# Fitting a minibinder to an Ig-like domain from Allokutzneria

The edge of a beta strand poses an awkward chemical problem. Its backbone offers hydrogen bonds to almost any strand that lines up beside it, so a binder needs side chains that suit the neighboring mix of greasy, polar and charged groups. Here that edge belongs to an Ig-like domain-containing protein from Allokutzneria. All structures and binding outcomes below are computed, and none has been tested by experiment.

The target sequence is: MVSMCTAQYRVDGLGARIVLLPARCVPGEHVLAASGYTATLTAEGVLCVACSACTTSDVDGRWLLATTGEASRAEFSATAYPNTTSTR

The starting 85-residue minibinder is: GNSDGRKVVMRVRFYARDKRGRLYRAIIFVERSKRGYFIPNTILIDEKGNRRIIYYHTEKALKSRREIRRALRRVIRQVRRIVRQ

Predicted structure:
Amino acid sequence: MVSMCTAQYRVDGLGARIVLLPARCVPGEHVLAASGYTATLTAEGVLCVACSACTTSDVDGRWLLATTGEASRAEFSATAYPNTTSTR
Amino acid sequence: GNSDGRKVVMRVRFYARDKRGRLYRAIIFVERSKRGYFIPNTILIDEKGNRRIIYYHTEKALKSRREIRRALRRVIRQVRRIVRQ
Repeated sequence: MVSMCTAQYRVDGLGARIVLLPARCVPGEHVLAASGYTATLTAEGVLCVACSACTTSDVDGRWLLATTGEASRAEFSATAYPNTTSTR
Repeated sequence: GNSDGRKVVMRVRFYARDKRGRLYRAIIFVERSKRGYFIPNTILIDEKGNRRIIYYHTEKALKSRREIRRALRRVIRQVRRIVRQ
């Protein structure tokens, strides 16, 4: 299962653009910072956030985020990408 | 921290090969701020010049040369794994 949505960003107090990463894998079973992840932006502008634990369990828990601009760094956000049924 | 103090202070360049022998050039960026050092990303450049960016979440500043070297070794290993996938 693959989820596609628009990448979200914040600007810190000094104007630096930070791309936000989902805190959990697509199924919601794993906290990515704890379970293992990669976050790779392709030349086509898609940021792929893969969950290592989902991969080990043969579950495709990847997020595909369509980027809309440059960011030099990333940060996890629990709220930027609501789950399929949750909210905020 | 304030980002005005954040500056790239080091670029670590190395090559990696995938399973088919294709060559990638990697550039790891190390930044310094008031809180210490961070490694925010790596750029990978393939043989055609297409670039990918690997982002890291950096919760904790690196404070010493030893910590920086350990972090760089971990990042190099992760990049090599990504390239060989």

The binder lays its fifth strand along the target's Ala39 to Ala43. Each trial makes one swap in the baseline, the best design so far.

1. Is a binder with histidine in place of Tyr55 predicted to bind more strongly? This fifth-strand tyrosine nestles among the target's Val19, Leu41, Leu47 and Ala71 through Ala74, pairs backbones with Ala39, and hydrogen-bonds to the backbone of Ala71. No, it looks far weaker. The variant has no reliable modelled placement on the target. Histidine is shorter and more polar, and probably cannot both fill this greasy pocket and reach Ala71.

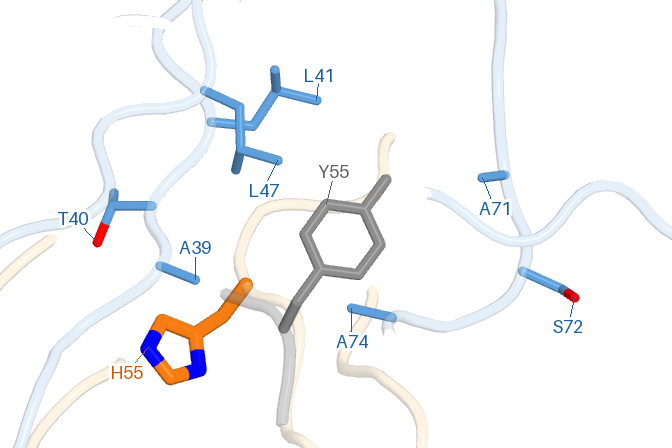
Histidine in place of Tyr55 near the target's Ala39, Leu41, Leu47 and Ala71, with the old side chain gray, the new one orange and target residues blue. Each close-up shows one of several predicted models, with close polar atoms joined by dashes; the text follows the consensus of the predictions, so the two can differ.

2. Does leucine in place of Ile53 damage predicted binding? On the same strand, Ile53 rests against the target's Leu41 and pairs with its backbone. It does; binding suffers. Leucine keeps both interactions, but the binder's Arg51 loses its backbone bond to the target's Ala43. Moving the side chain's branch point may disturb the strand pairing nearby.

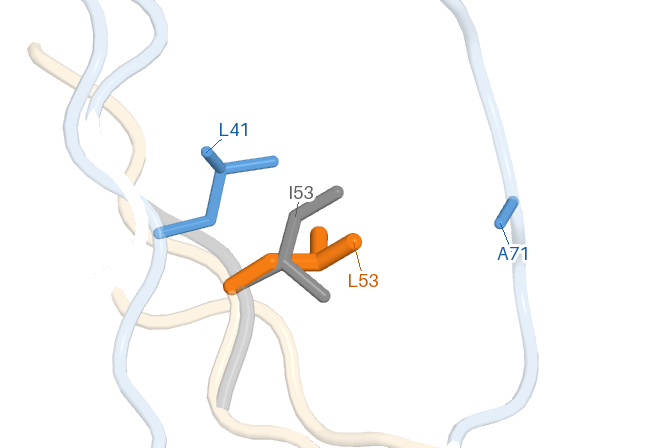
Leucine in place of Ile53, with the target's Leu41 and Ala71.

3. How should histidine in place of Tyr56, a loop residue that only grazes the target's Tyr37 and Ala74, rank against the baseline? Above it in predicted binding, so this becomes the new baseline. His56 merely brushes Tyr37, while the binder's neighboring His57 now settles against that ring. Any benefit may be indirect, since position 56 itself touches so little.

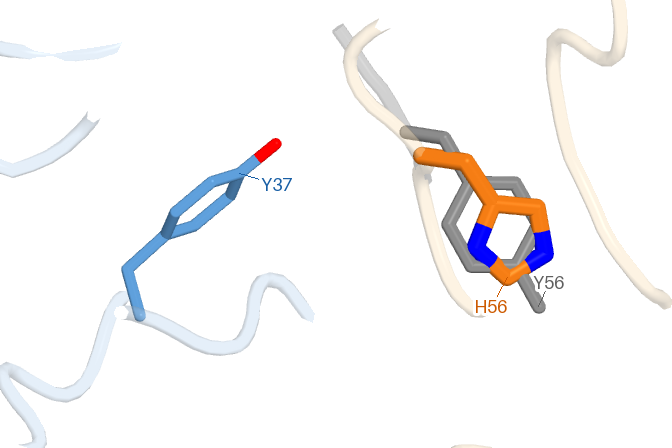
Histidine in place of Tyr56, with the target's Tyr37.

4. What is the expected impact of glycine in place of Ile53, the partner of the target's Leu41? Strongly negative, most likely. The backbone pairing survives, but the side-chain contact disappears, and the binder's Asn41 loses its hydrogen bond to the target's Ser72 backbone. A new contact between the binder's Arg52 and the target's Thr42 does not compensate. Glycine probably leaves Leu41 uncovered and the strand too flexible.

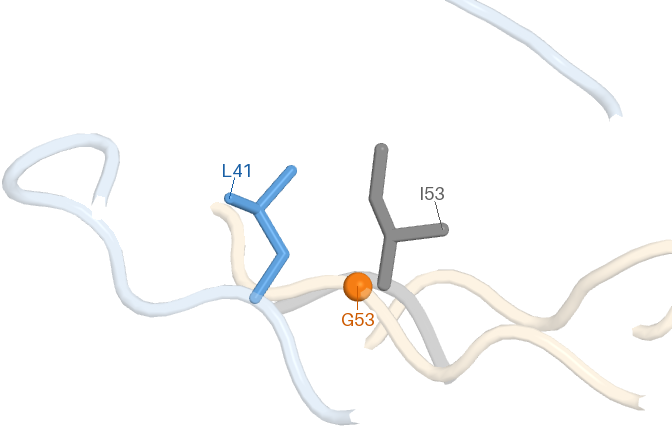
Glycine in place of Ile53, with the target's Leu41.

5. Which is predicted to bind more strongly, the baseline or glycine in place of Pro40, a loop residue leaning on the target's Arg73? The baseline does. Gly40 makes no lasting target contact, and the binder's Tyr55 slips off the target's Ser72, although its Ile53 picks up the target's Glu70. Proline's ring plausibly supplies both a surface for Arg73 and stiffness for the loop.

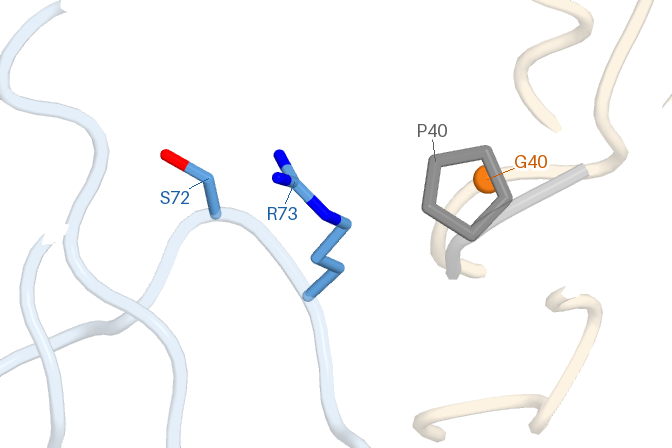
Glycine in place of Pro40, with the target's Ser72 and Arg73.

6. Does valine in place of Ile82, which reaches from the binder's helix to the target's Thr38, give a stronger predicted binder? No, an equivalent one, and the baseline stays. Valine still meets Thr38, so isoleucine's extra carbon seems dispensable.

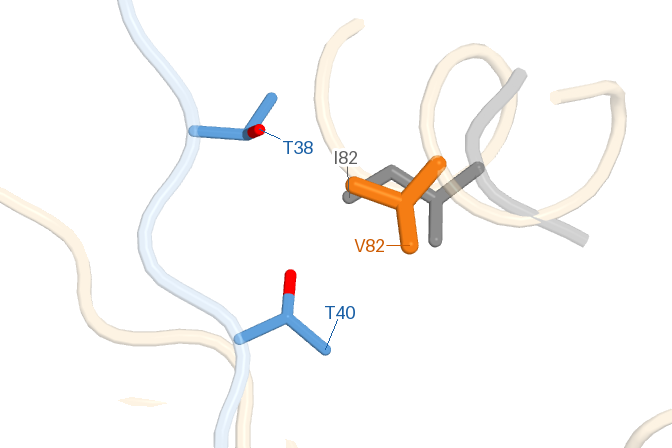
Valine in place of Ile82, with the target's Thr38 and Thr40.

7. Is asparagine in place of Ile53, beside the target's Leu41, expected to harm binding? It is; binding suffers badly. No trustworthy bound arrangement emerges, so there are no new contacts to read. A polar amide is presumably a poor partner for a leucine side chain, and asparagine also tends to disfavor strands.

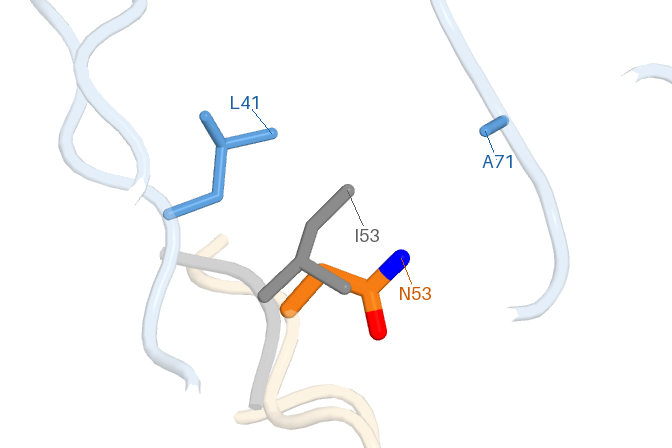
Asparagine in place of Ile53, with the target's Leu41 and Ala71.

8. Where should asparagine in place of Arg6 rank? This loop arginine lies against the target's Arg73, bringing two positive charges close together. It ranks far below the baseline in predicted binding. Asn6 hardly reaches Arg73, and the binder's Tyr55 no longer rests against the target's Ala71, though its Glu31 gains a hydrogen bond to the target's Ser72. Arginines can stack despite their charge, and that contact may outweigh the repulsion.

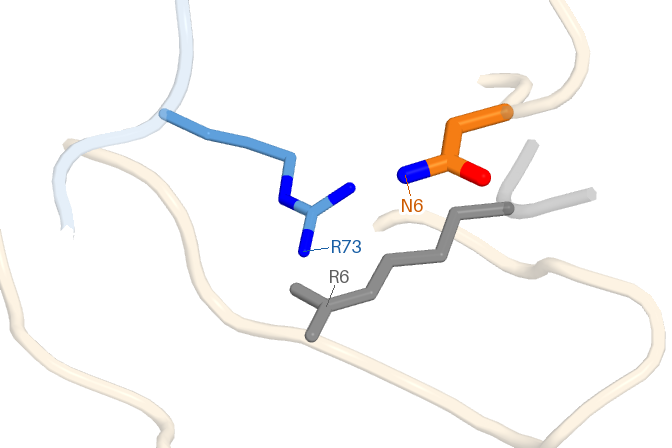
Asparagine in place of Arg6, with the target's Arg73.

9. How would valine in place of Ile54, a fifth-strand residue that just skims the target's Ala39 and Thr40, affect predicted binding? Negligibly, most likely, and the swap is not kept. Valine skims the same residues. Both side chains suit a strand, which may be all this position requires.

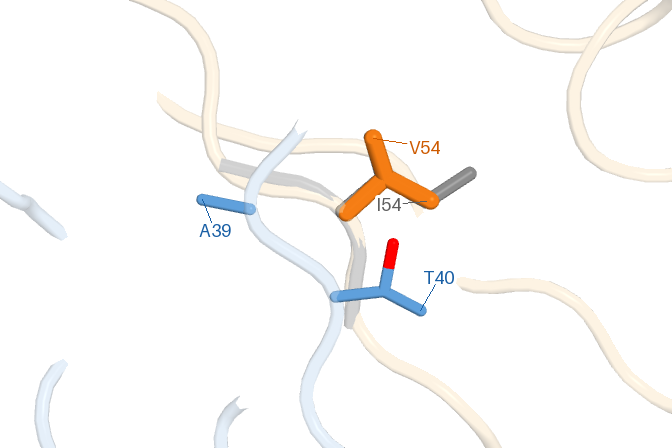
Valine in place of Ile54, with the target's Ala39 and Thr40.

10. Which should bind more strongly, the baseline or isoleucine in place of His57? This loop histidine contacts the target's Tyr37 and Phe76, and its backbone hydrogen-bonds to Tyr37. The variant appears stronger in the prediction and becomes the baseline. Ile57 keeps those interactions and adds the target's Leu21, Ala74 and Glu75. A compact, branched hydrocarbon seems to fit this largely nonpolar hollow better than a flat, polar ring.

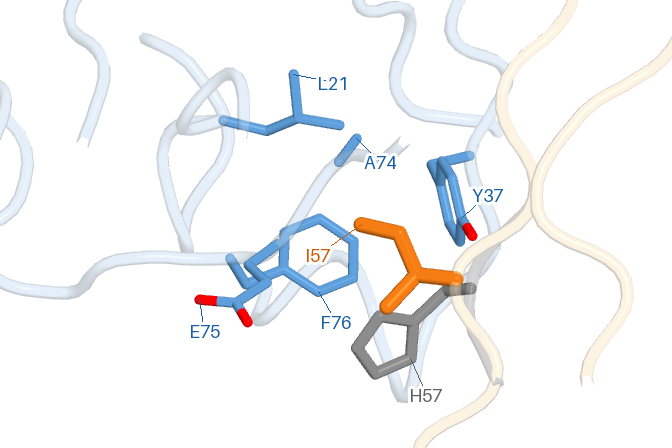
Isoleucine in place of His57, with the target's Leu21, Tyr37, Ala74, Glu75 and Phe76.

11. Is the binder predicted to be stronger with valine in place of Ile43, a fourth-strand residue with no persistent target contact? No, it is equivalent, and isoleucine stays. Valine is just as detached from the target, so this small trim probably leaves the interface undisturbed.

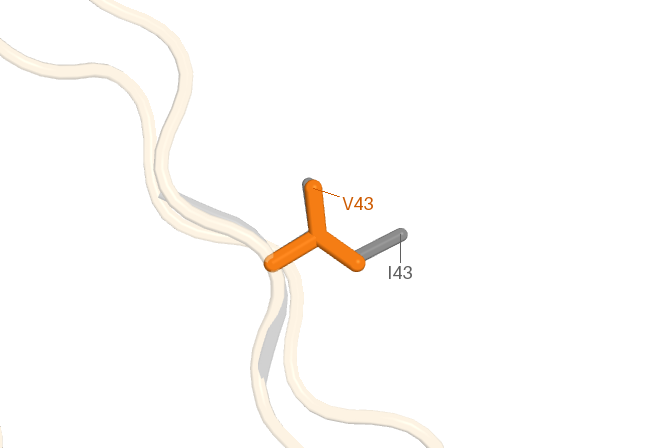
Valine in place of Ile43, with no target residue close enough to be drawn.

12. Does phenylalanine in place of Ile57 hurt predicted binding? The isoleucine sits among the target's Leu21, Tyr37, Ala74, Glu75 and Phe76. It does; binding falls off. Phe57 keeps the backbone bond to Tyr37 and still touches Tyr37, Glu75 and Phe76, but loses Leu21 and Ala74. Histidine misses those residues too, suggesting that a flat ring is the wrong shape even when it is greasy.

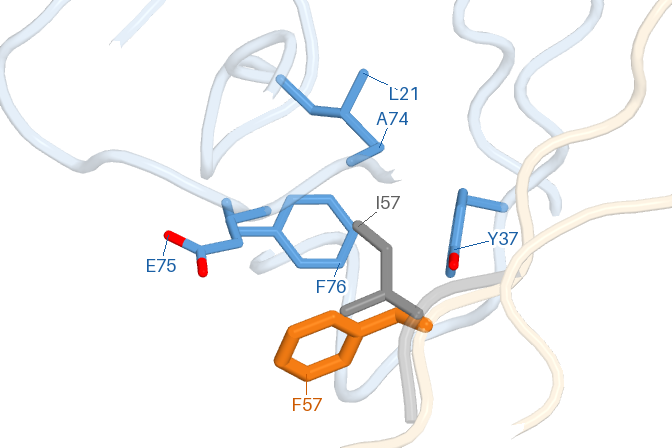
Phenylalanine in place of Ile57, with the target's Leu21, Tyr37, Ala74, Glu75 and Phe76.

13. How does serine in place of Asp4, which touches the target's Leu14 from the binder's opening loop, compare with the baseline? It is level in predicted binding and is not carried forward. Serine also touches Leu14, so the negative charge appears to matter little.

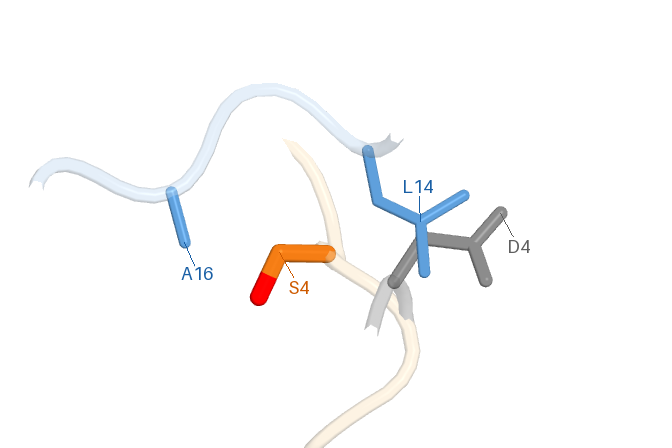
Serine in place of Asp4, with the old binder laid onto the new pose and the target's Leu14 and Ala16 drawn.

14. What is the predicted effect of tyrosine in place of His56, restoring the starting residue where histidine lightly touches the target's Tyr37? Negligible, most likely, so histidine remains. Tyrosine grazes Tyr37 and Ala74, and the binder's Gln78 loses a hydrogen bond to the Tyr37 backbone. Histidine's earlier advantage may have depended on His57, since replaced, but the contacts do not settle this.

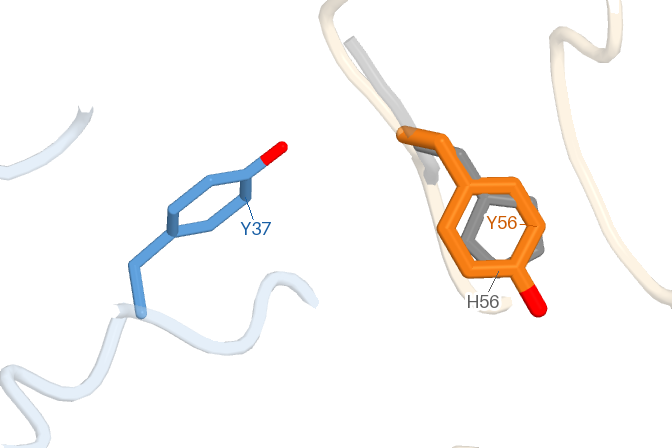
Tyrosine in place of His56, with the target's Tyr37.

15. Which is expected to bind more strongly, the baseline or methionine in place of Ile53, against the target's Leu41? Neither; they look equivalent, and isoleucine stays. Methionine keeps the backbone pairing and side-chain contact, while the binder's Tyr55 gains contact with the target's Ala39. Branching is evidently not essential. Methionine's flexible, nonpolar chain may adapt where leucine's fork does not, although leucine was tried on an earlier baseline.

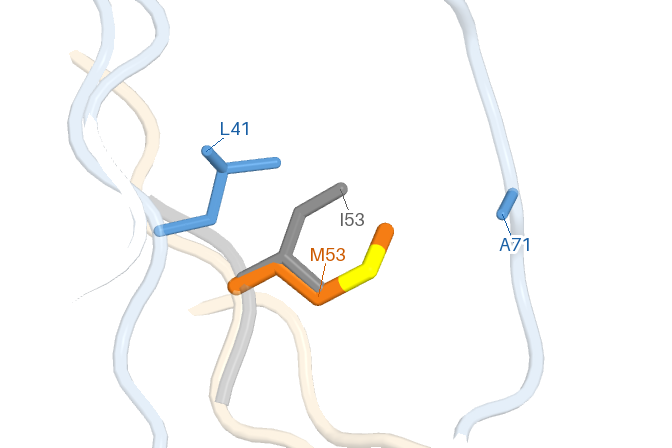
Methionine in place of Ile53, with the target's Leu41 and Ala71.

16. Does leucine in place of Ile82, the helix residue on the target's Thr38, strengthen predicted binding? No, it is equivalent and is set aside. Leucine keeps the Thr38 contact, and the binder's Gln78 loses its bond to the target's Tyr37 backbone at no evident cost. Together with valine, this suggests that the spot accepts several aliphatic shapes.

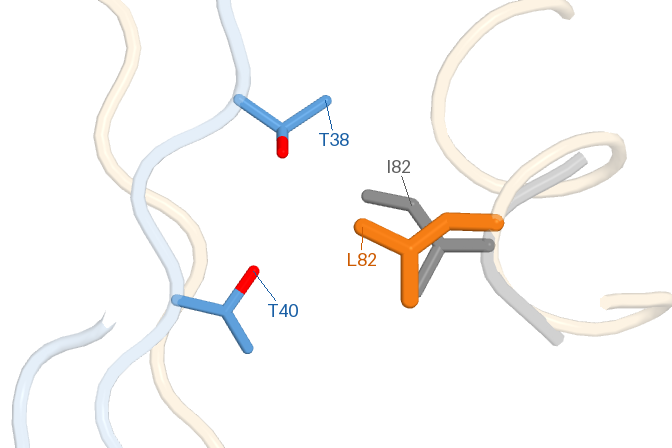
Leucine in place of Ile82, with the target's Thr38 and Thr40.

17. Does threonine in place of Arg52, a fifth-strand residue lying against the target's Thr40, damage predicted binding? It doesn't; binding improves, and this becomes the baseline. Thr52 only brushes the target's Thr40, Leu41 and Thr42. The binder's Tyr55, however, gains contact with the target's Ala39 and Leu41 while giving up its packing against Ala71. Threonine favors strands, so it may help by steadying this one and reseating the tyrosine.

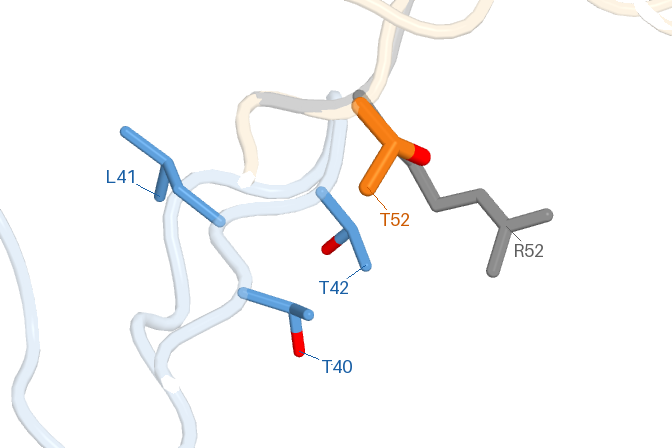
Threonine in place of Arg52, with the target's Thr40, Leu41 and Thr42.

18. Where does aspartate in place of Gly5, a loop residue in faint contact with the target's Leu14, rank? Level with the baseline in predicted binding, so glycine stays. Aspartate meets Leu14 more fully, but a charged group probably gains little from a nonpolar neighbor.

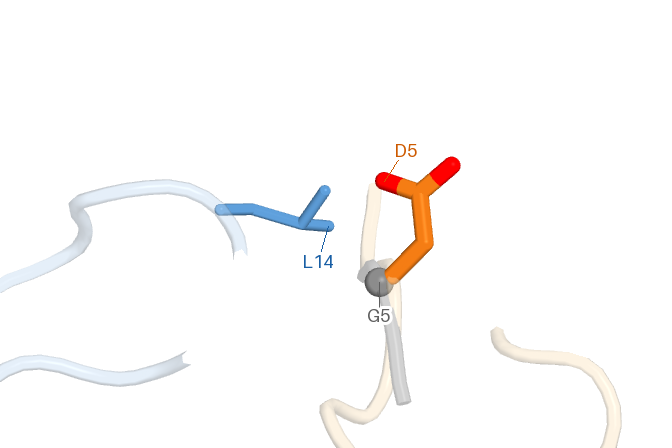
Aspartate in place of Gly5, with the target's Leu14.

The best design overall comes from trial 17 and carries Thr52, His56 and Ile57. Its modelled interface is a confident one, and it is predicted to bind far better than the starting design.

Its sequence is: GNSDGRKVVMRVRFYARDKRGRLYRAIIFVERSKRGYFIPNTILIDEKGNRTIIYHITEKALKSRREIRRALRRVIRQVRRIVRQ

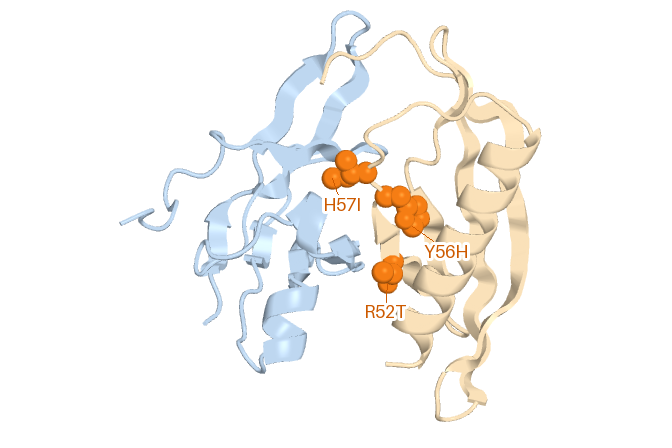
The whole final complex, with the target pale blue, the binder pale orange and the side chains that differ from the start as orange spheres.

For this target, the predictions favor a binder strand that pairs with the backbone of the target's Ala39, Leu41 and Ala43, supported by well-fitted side chains at binder positions 53, 55 and 57. Position 53 wants isoleucine or methionine against the target's Leu41. Position 55 wants tyrosine, which fills the pocket by the target's Val19 and Leu47 and bonds to the Ala71 backbone. Position 57 does best with isoleucine, reaching the target's Leu21 and Ala74 between Tyr37 and Phe76.

Around this core, the predictions favor threonine at binder position 52 and keeping Arg6 and Pro40, which both meet the target's Arg73 in the starting design. Binder positions 4, 5, 43, 54 and 82 tolerate the swaps tried, and position 56 accepts either histidine or tyrosine once Ile57 is present. The choices to avoid are glycine, asparagine and, less severely, leucine at 53, histidine at 55, flat rings at 57, glycine at 40 and asparagine at 6.